# Reshaping a minibinder against polyhydroxyalkanoic acid synthase

The binder covers a largely helical surface of bacterial polyhydroxyalkanoic acid synthase. There, a loop and the helix that follows it display leucine, phenylalanine and isoleucine side chains flanked by lysines, with a tryptophan and an aspartate nearby.

Target sequence: MHIQVPYKHSKDKLDAYNKTKSIITSDYFNQWDVEVEIECAEEHPRIIVQGSGFRLQVNFEETSCEAYLELGLKYKLFQGIIEKKITNELSRKL

The starting design is an 85-residue minibinder with three helices: NEEEIRFEDEEEEEKARKELDELYEEFEAALAKAGEDEEAKEKAKELFKRLKELMRRIAQRIPGMSKKDLANLIRFVSGDFPDNQ

The predicted pose of the binder on its target:
Amino acid sequence: MHIQVPYKHSKDKLDAYNKTKSIITSDYFNQWDVEVEIECAEEHPRIIVQGSGFRLQVNFEETSCEAYLELGLKYKLFQGIIEKKITNELSRKL
Amino acid sequence: NEEEIRFEDEEEEEKARKELDELYEEFEAALAKAGEDEEAKEKAKELFKRLKELMRRIAQRIPGMSKKDLANLIRFVSGDFPDNQ
Repeated sequence: MHIQVPYKHSKDKLDAYNKTKSIITSDYFNQWDVEVEIECAEEHPRIIVQGSGFRLQVNFEETSCEAYLELGLKYKLFQGIIEKKITNELSRKL
Repeated sequence: NEEEIRFEDEEEEEKARKELDELYEEFEAALAKAGEDEEAKEKAKELFKRLKELMRRIAQRIPGMSKKDLANLIRFVSGDFPDNQ
């Protein structure tokens, strides 16, 4: 599943990366008691979040954020509403 | 097995998926207006109740989905609603 969000509030890809990195933290997921592994790679820049039943990869391109979401079977039927929520959050903040 | 989704046919599954997507869109639209419009706030409360019920109904047919998984998903898609606004 591929989500593309043009930047509206970010100066460049590093700005968008740093904003997203500050939002997607262990504390953010701890509020739902969800364990995740977060990989942040400034050199791309890219953020990968891996949890039980989902994997989100966010690539920060020159003018847009490119997010890729993989959902396990338990979340598959909810794909539409999950995608819409992620798109709206990214659009609002980046 | 416990990961297998049990819908009787593709038509039933597609209908559930469409109903969920439509209901969420209506909820989100009402929520966007709720901060300034009491009618929109009341509509959002009703839509959220229906959304939770539909999500529970769908989740019951998914053997790998725990009550906690469902609760987390509901909280994720709804944000802070319905906490007092």

All structures and binding outcomes here are computed predictions, untested by experiment. Each mutant is built on and compared with the baseline, the best design so far. Substitutions always belong to the binder, and target residues are identified as such.

## 1. R17A

Following R17A, the binder is predicted to hold the target as tightly as the baseline. Position 17, in helix 1, only grazes target L77 as either arginine or alanine, so the long side chain seems to contribute little. Binder N72 loses its contact with target W32. The starting design remains the baseline.

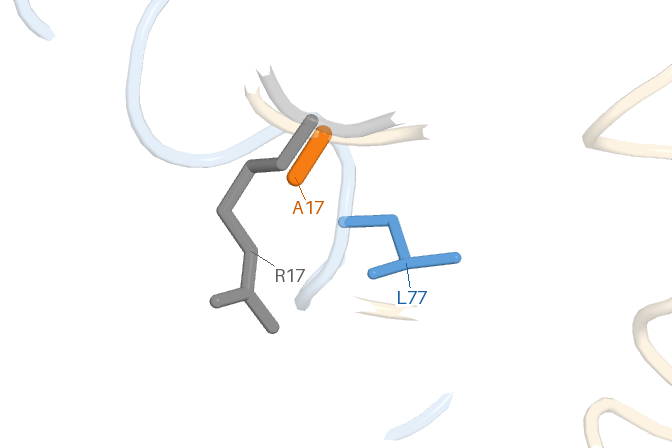
R17A beside target L77, with the old side chain in gray, the new one in orange and the target residue in blue. The close-ups each come from a single predicted structure, whose polar contacts are dashed; the text counts only contacts that most of the models share.

## 2. R17G+A59L+R75F

Judged against the baseline, the predicted hold of R17G+A59L+R75F is far looser. Binder R75, in helix 3, originally hydrogen-bonds to the backbone of target Q31 and rests on target W32, while binder R17 and A59 skim target L77 and F78, respectively. The mutant cannot be placed reliably on the target, so no single substitution can be blamed. It is discarded.

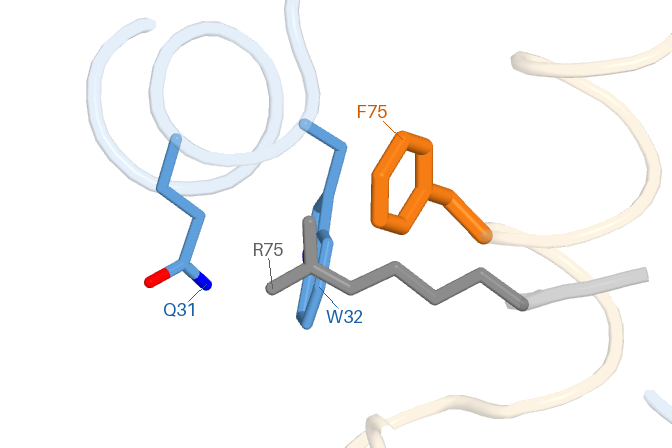
R75F with target Q31 and W32.

## 3. I58T

If I58T is applied, binding is expected to stay flat. In helix 2, threonine meets target L77 and F78 as isoleucine does, perhaps because both branch close to the backbone. Binder I62 gains contact with the same pair, while binder M55 loses target I81. The baseline stands.

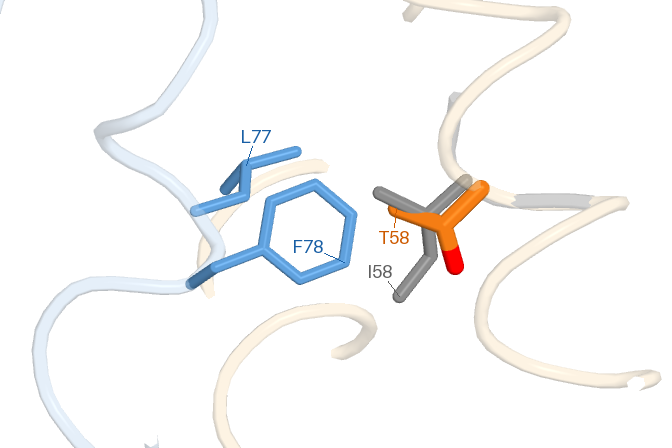
I58T with target L77 and F78.

## 4. L73F

Mutant L73F is predicted to preserve affinity. Binder L73, in helix 3, lies against target F78 and I82, and phenylalanine also reaches target Y75. Elsewhere, backbone hydrogen bonds form to target K85, but binder E25 loses its salt bridge to target K84 and helix 2 loses some packing. Gains and losses plausibly cancel, and leucine stays.

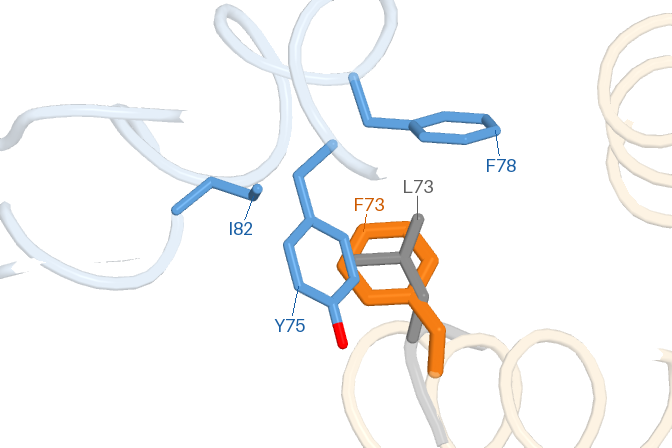
Binder L73F with target Y75, F78 and I82.

## 5. A59V

With A59V, the modelled binder binds more weakly than the baseline. Alanine in helix 2 only brushes target F78, whereas valine presses against it, and binder M55 loses target I81. The extra bulk may disturb the neighboring fit, and valine is also less suited to helices. Alanine is retained.

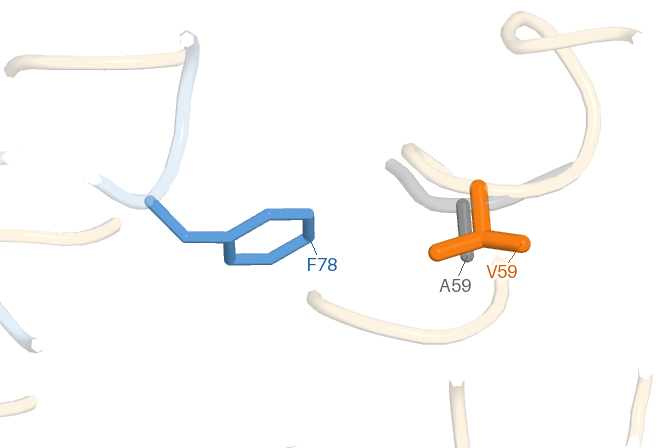
A59V with target F78.

## 6. F7Y+L20F+F76E

Computed affinity following F7Y+L20F+F76E turns out far lower. In the baseline, binder F7 touches target L77, binder L20 covers target F78 and I81, and binder F76 sits among target W32, I82 and K85. No dependable complex emerges for the mutant, which is dropped. Putting glutamate in a largely nonpolar site is a plausible cause, but its effect is not isolated.

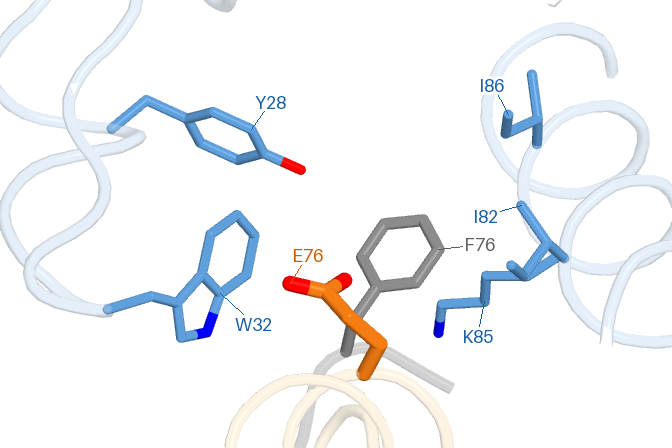
F76E with target Y28, W32, I82, K85 and I86, the mutant superimposed on the earlier design's pose.

## 7. E3D

Following E3D, predicted binding is about as tight as before. Neither acidic side chain makes a lasting target contact from this spot near the start of helix 1, so shortening it probably matters little. The baseline is unchanged.

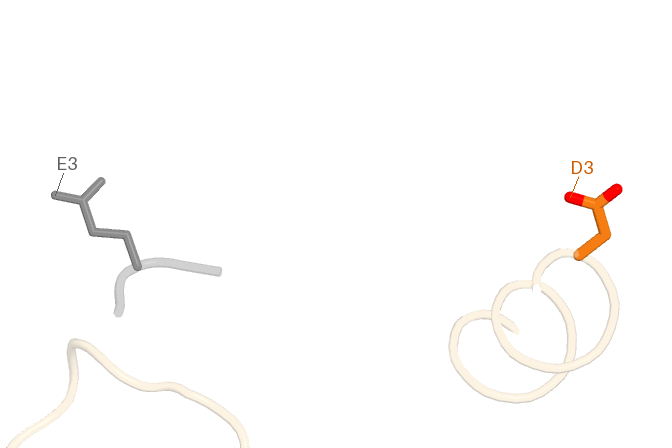
E3D, with the old binder superimposed on the new pose and no target residue near enough to draw.

## 8. E13D

Against the baseline, the modelled hold of E13D is neither firmer nor looser. The shorter aspartate still reaches target L77 from helix 1. Binder F7 loses its contact with that leucine, apparently at little cost. Glutamate stays.

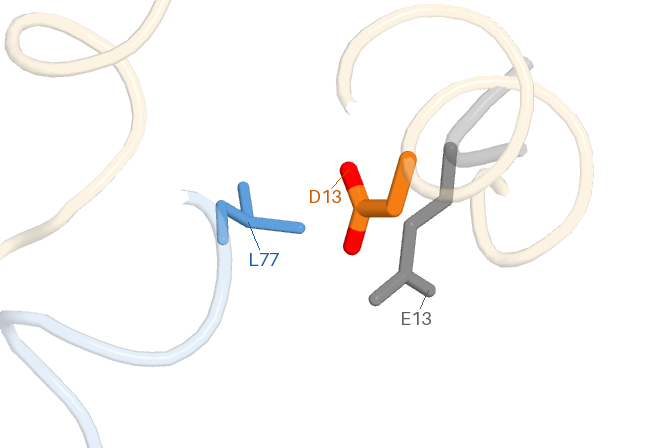
E13D with target L77.

## 9. L20K

If L20K is applied, binding is predicted to go down. Like leucine, lysine extends from helix 1 over target F78 and I81, and it adds a hydrogen bond to the backbone of target L77. That bond probably cannot repay the cost of drawing a charge out of water onto a hydrophobic patch. Binder M55 also loses target I81, and the mutant is set aside.

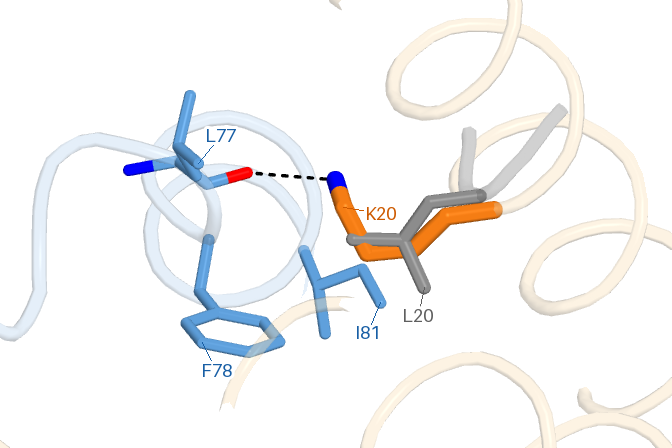
L20K with target L77, F78 and I81.

## 10. D80G

Mutant D80G is predicted to enhance affinity. Position 80 lies in the loop after helix 3, where neither residue consistently touches the target, and binder N72 loses contact with target W32. The contacts do not explain the gain, though glycine's backbone freedom might. D80G enters the baseline.

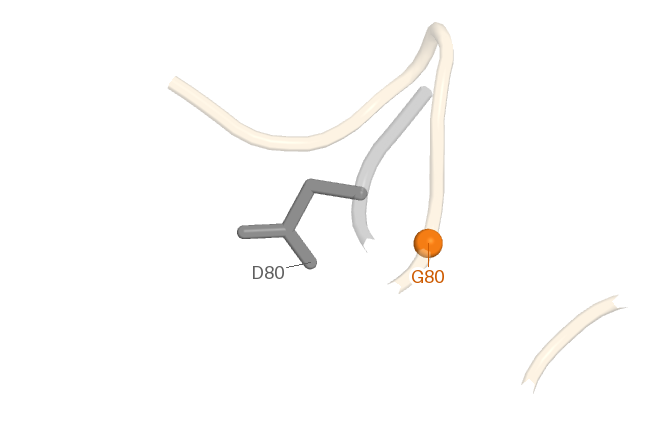
D80G, with no target residue near enough to draw.

## 11. E13K

With E13K, the modelled binder binds as strongly as the new baseline. Lysine leans on target L77 as glutamate does, while binder R75 loses its hydrogen bond to target Q31. Together with E13D, this suggests that position 13 is fairly indifferent to length and charge sign. E13K is not kept.

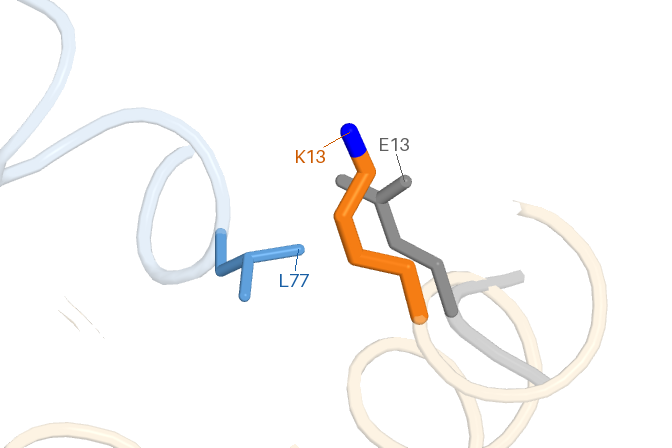
E13K with target L77.

## 12. E19K+M65L+S66T

Predicted affinity following E19K+M65L+S66T is essentially unchanged. In the loop before helix 3, leucine takes over methionine's contacts with target K74, Y75 and F78, as might be expected of a similar nonpolar residue. Binder positions 19 and 66 have no stable target partner before or after. The baseline stands.

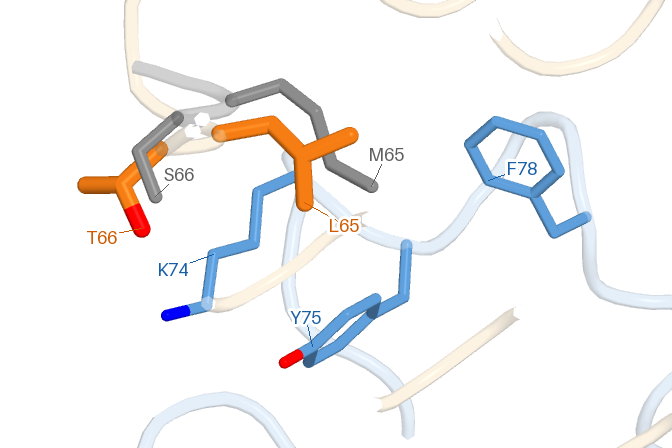
M65L and S66T with target K74, Y75 and F78.

## 13. E28F

Following E28F, the binder is expected to bind as tightly as the baseline. This helix 1 position trades a hydrogen bond to target N88 for packing against target K84 and N88, and binder E25 also settles against that lysine. The exchange appears even, and glutamate remains.

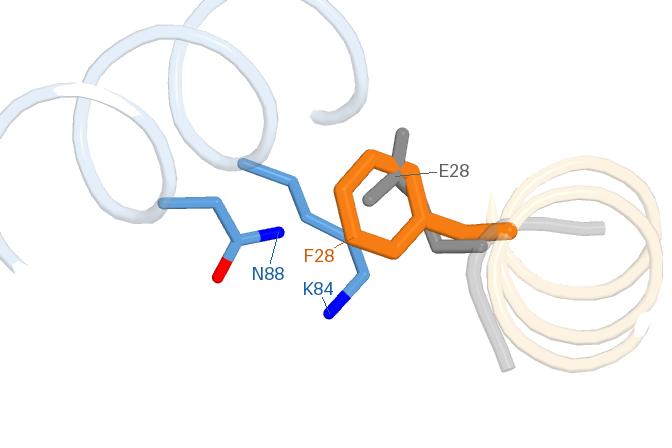
E28F with target K84 and N88.

## 14. Y24S+R75V+F76L

Judged against the baseline, the computed hold of Y24S+R75V+F76L is neither firmer nor looser, although the binder shifts on the target. Binder S24 keeps target I81 but loses K84. Binder V75 gives up arginine's bond to target Q31, makes a backbone hydrogen bond to target Y28, and nestles among target Y28, F29, W32 and V34. Position 76 moves from target W32 and K85 to target F54 and I82. This different arrangement is not carried forward.

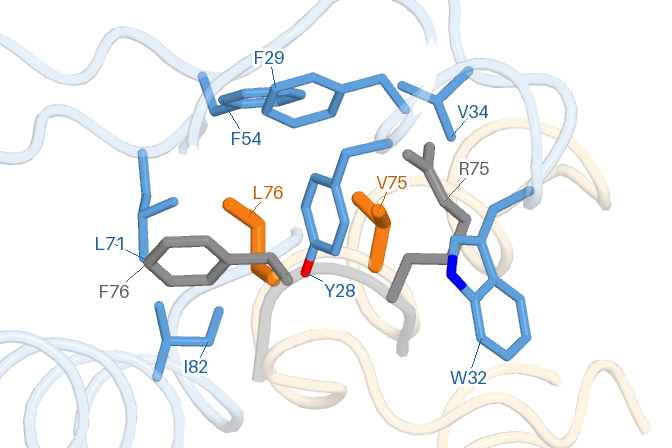
R75V and F76L with target Y28, F29, W32, V34, F54, L71 and I82, the old binder superimposed on the new pose.

## 15. Y24F+D69L+N72L

If Y24F+D69L+N72L is applied, predicted binding goes down. Packing broadens: binder F24 adds target K85, binder L69 adds target Y75, and binder L72 meets target Y28, W32 and V34. However, helix 3 loses the salt bridge from D69 to target K74, along with hydrogen bonds from N72 and R75 to the target backbone. These polar losses may outweigh the packing, though the substitutions cannot be judged separately. The mutant is dropped.

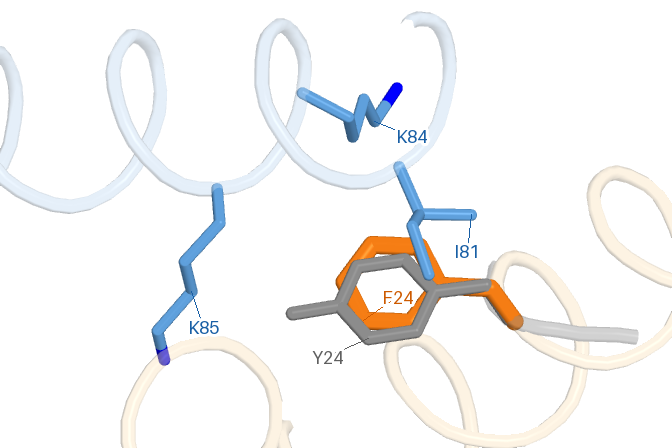
Y24F with target I81, K84 and K85.

## 16. F76W

Mutant F76W is computed to enhance affinity. In the baseline, this helix 3 phenylalanine contacts target W32 and K85. Tryptophan keeps both, extends to target I82 and I86, hydrogen-bonds to target Y28 and gains a backbone hydrogen bond to target K85. Its larger ring system, with an NH donor, seems well matched to a hydrophobic site bordered by tyrosine. F76W joins D80G in the baseline.

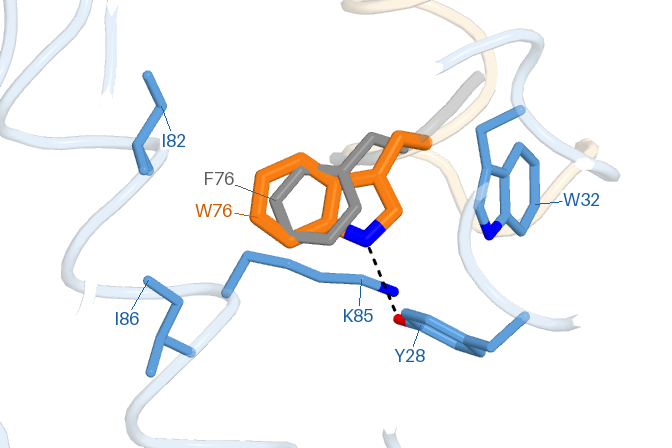
F76W with target Y28, W32, I82, K85 and I86.

## 17. E25Q

With E25Q, the binder is predicted to bind as strongly as the baseline. Neutral glutamine in helix 1 gives up the salt bridge to target K84 and scarcely reaches it. This charge pair may be worth little because water competes for both partners. Glutamate stays.

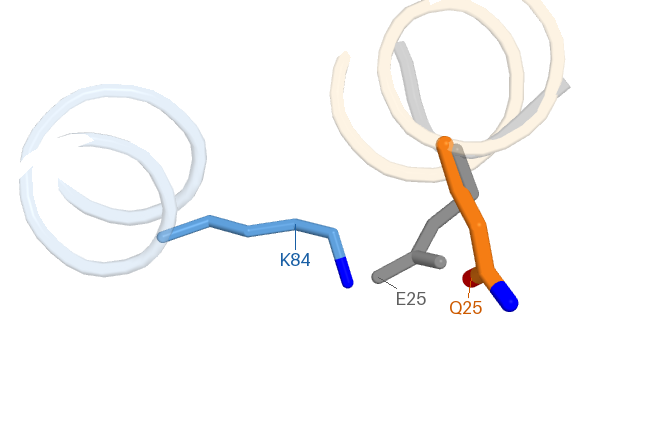
E25Q with target K84.

## 18. Y24F+M65A+V77L

Modelled affinity following Y24F+M65A+V77L turns out higher. Binder F24 keeps target I81 and K84 and adds target K85. Binder L77, in helix 3, keeps valine's contact with target I81 and gains both packing and a backbone hydrogen bond with target K85. Alanine at position 65 lets go of target Y75 and F78, which binder L73 and L70, respectively, pick up.

Better cover for the hydrocarbon stem of target K85 may explain the gain, but no substitution earns credit alone, and Y24F also appears in a mutant predicted to bind more weakly. All three enter the baseline.

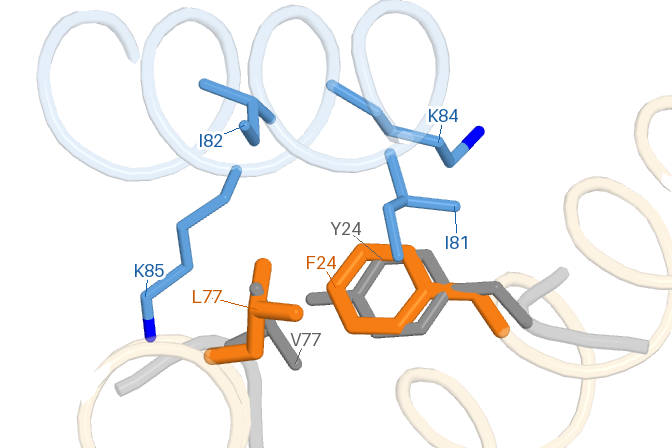
Y24F and V77L with target I81, I82, K84 and K85.

## 19. M55V+I62V+L70A

Following M55V+I62V+L70A, the binder is predicted to bind far less tightly. In helix 2, V55 keeps target F78 but loses target I81, and in helix 3, A70 no longer reaches target F78. Binder V62, in the loop, retains target L73, K74 and L77. Shrinking three nonpolar side chains together probably loosens the interface or the binder's own core. The baseline is retained.

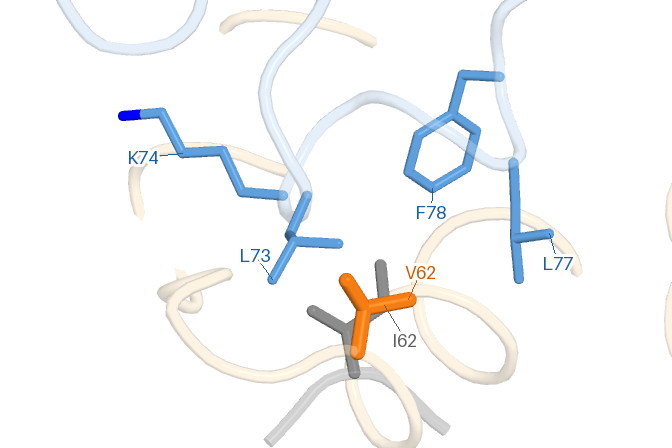
I62V with target L73, K74, L77 and F78.

## The resulting design

The best design is mutant 18, which carries Y24F+M65A+F76W+V77L+D80G. Its interface is modelled with confidence, and its predicted binding is far better than that of the starting design.

Final sequence: NEEEIRFEDEEEEEKARKELDELFEEFEAALAKAGEDEEAKEKAKELFKRLKELMRRIAQRIPGASKKDLANLIRWLSGGFPDNQ

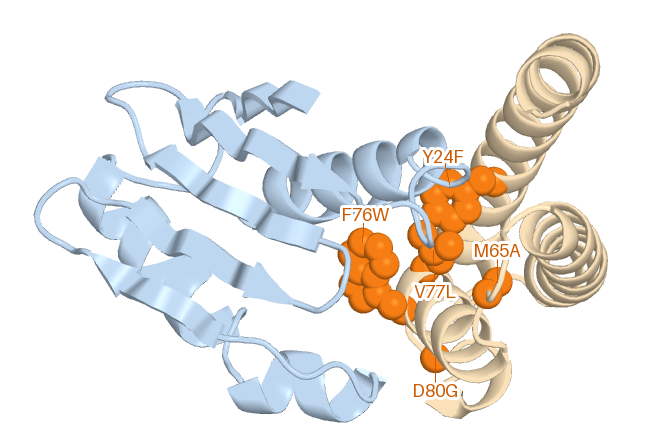
The whole final complex, with the target in pale blue, the binder in pale orange and side chains that differ from the start as orange spheres.

## What this target wants

The predictions favor nonpolar cover over target L77, F78, I81 and I82, supplied by binder L20, M55, I58, I62, L70 and L73. They favor tryptophan at binder position 76, where it combines broad packing with a hydrogen bond to target Y28. Hydrophobic binder F24 and L77 beside target I81 and K85 are supported as a set with A65, and glycine at position 80 helps without an evident contact.

Around this center, binder D69 pairs with target K74, and binder R75 engages target Q31, W32 and D33. These polar residues seem worth keeping, although neither is tested alone. Binder positions 3, 13, 17, 25 and 28 tolerate the single substitutions tried, and positions 58 and 73 accept threonine and phenylalanine, respectively.

The predictions disfavor lysine at position 20 and extra bulk at position 59. Less certainly, since the evidence comes from combined substitutions, they argue against an acid at position 76, against trading the polar contacts of positions 69 and 72 for leucine packing, and against shrinking positions 55, 62 and 70 together.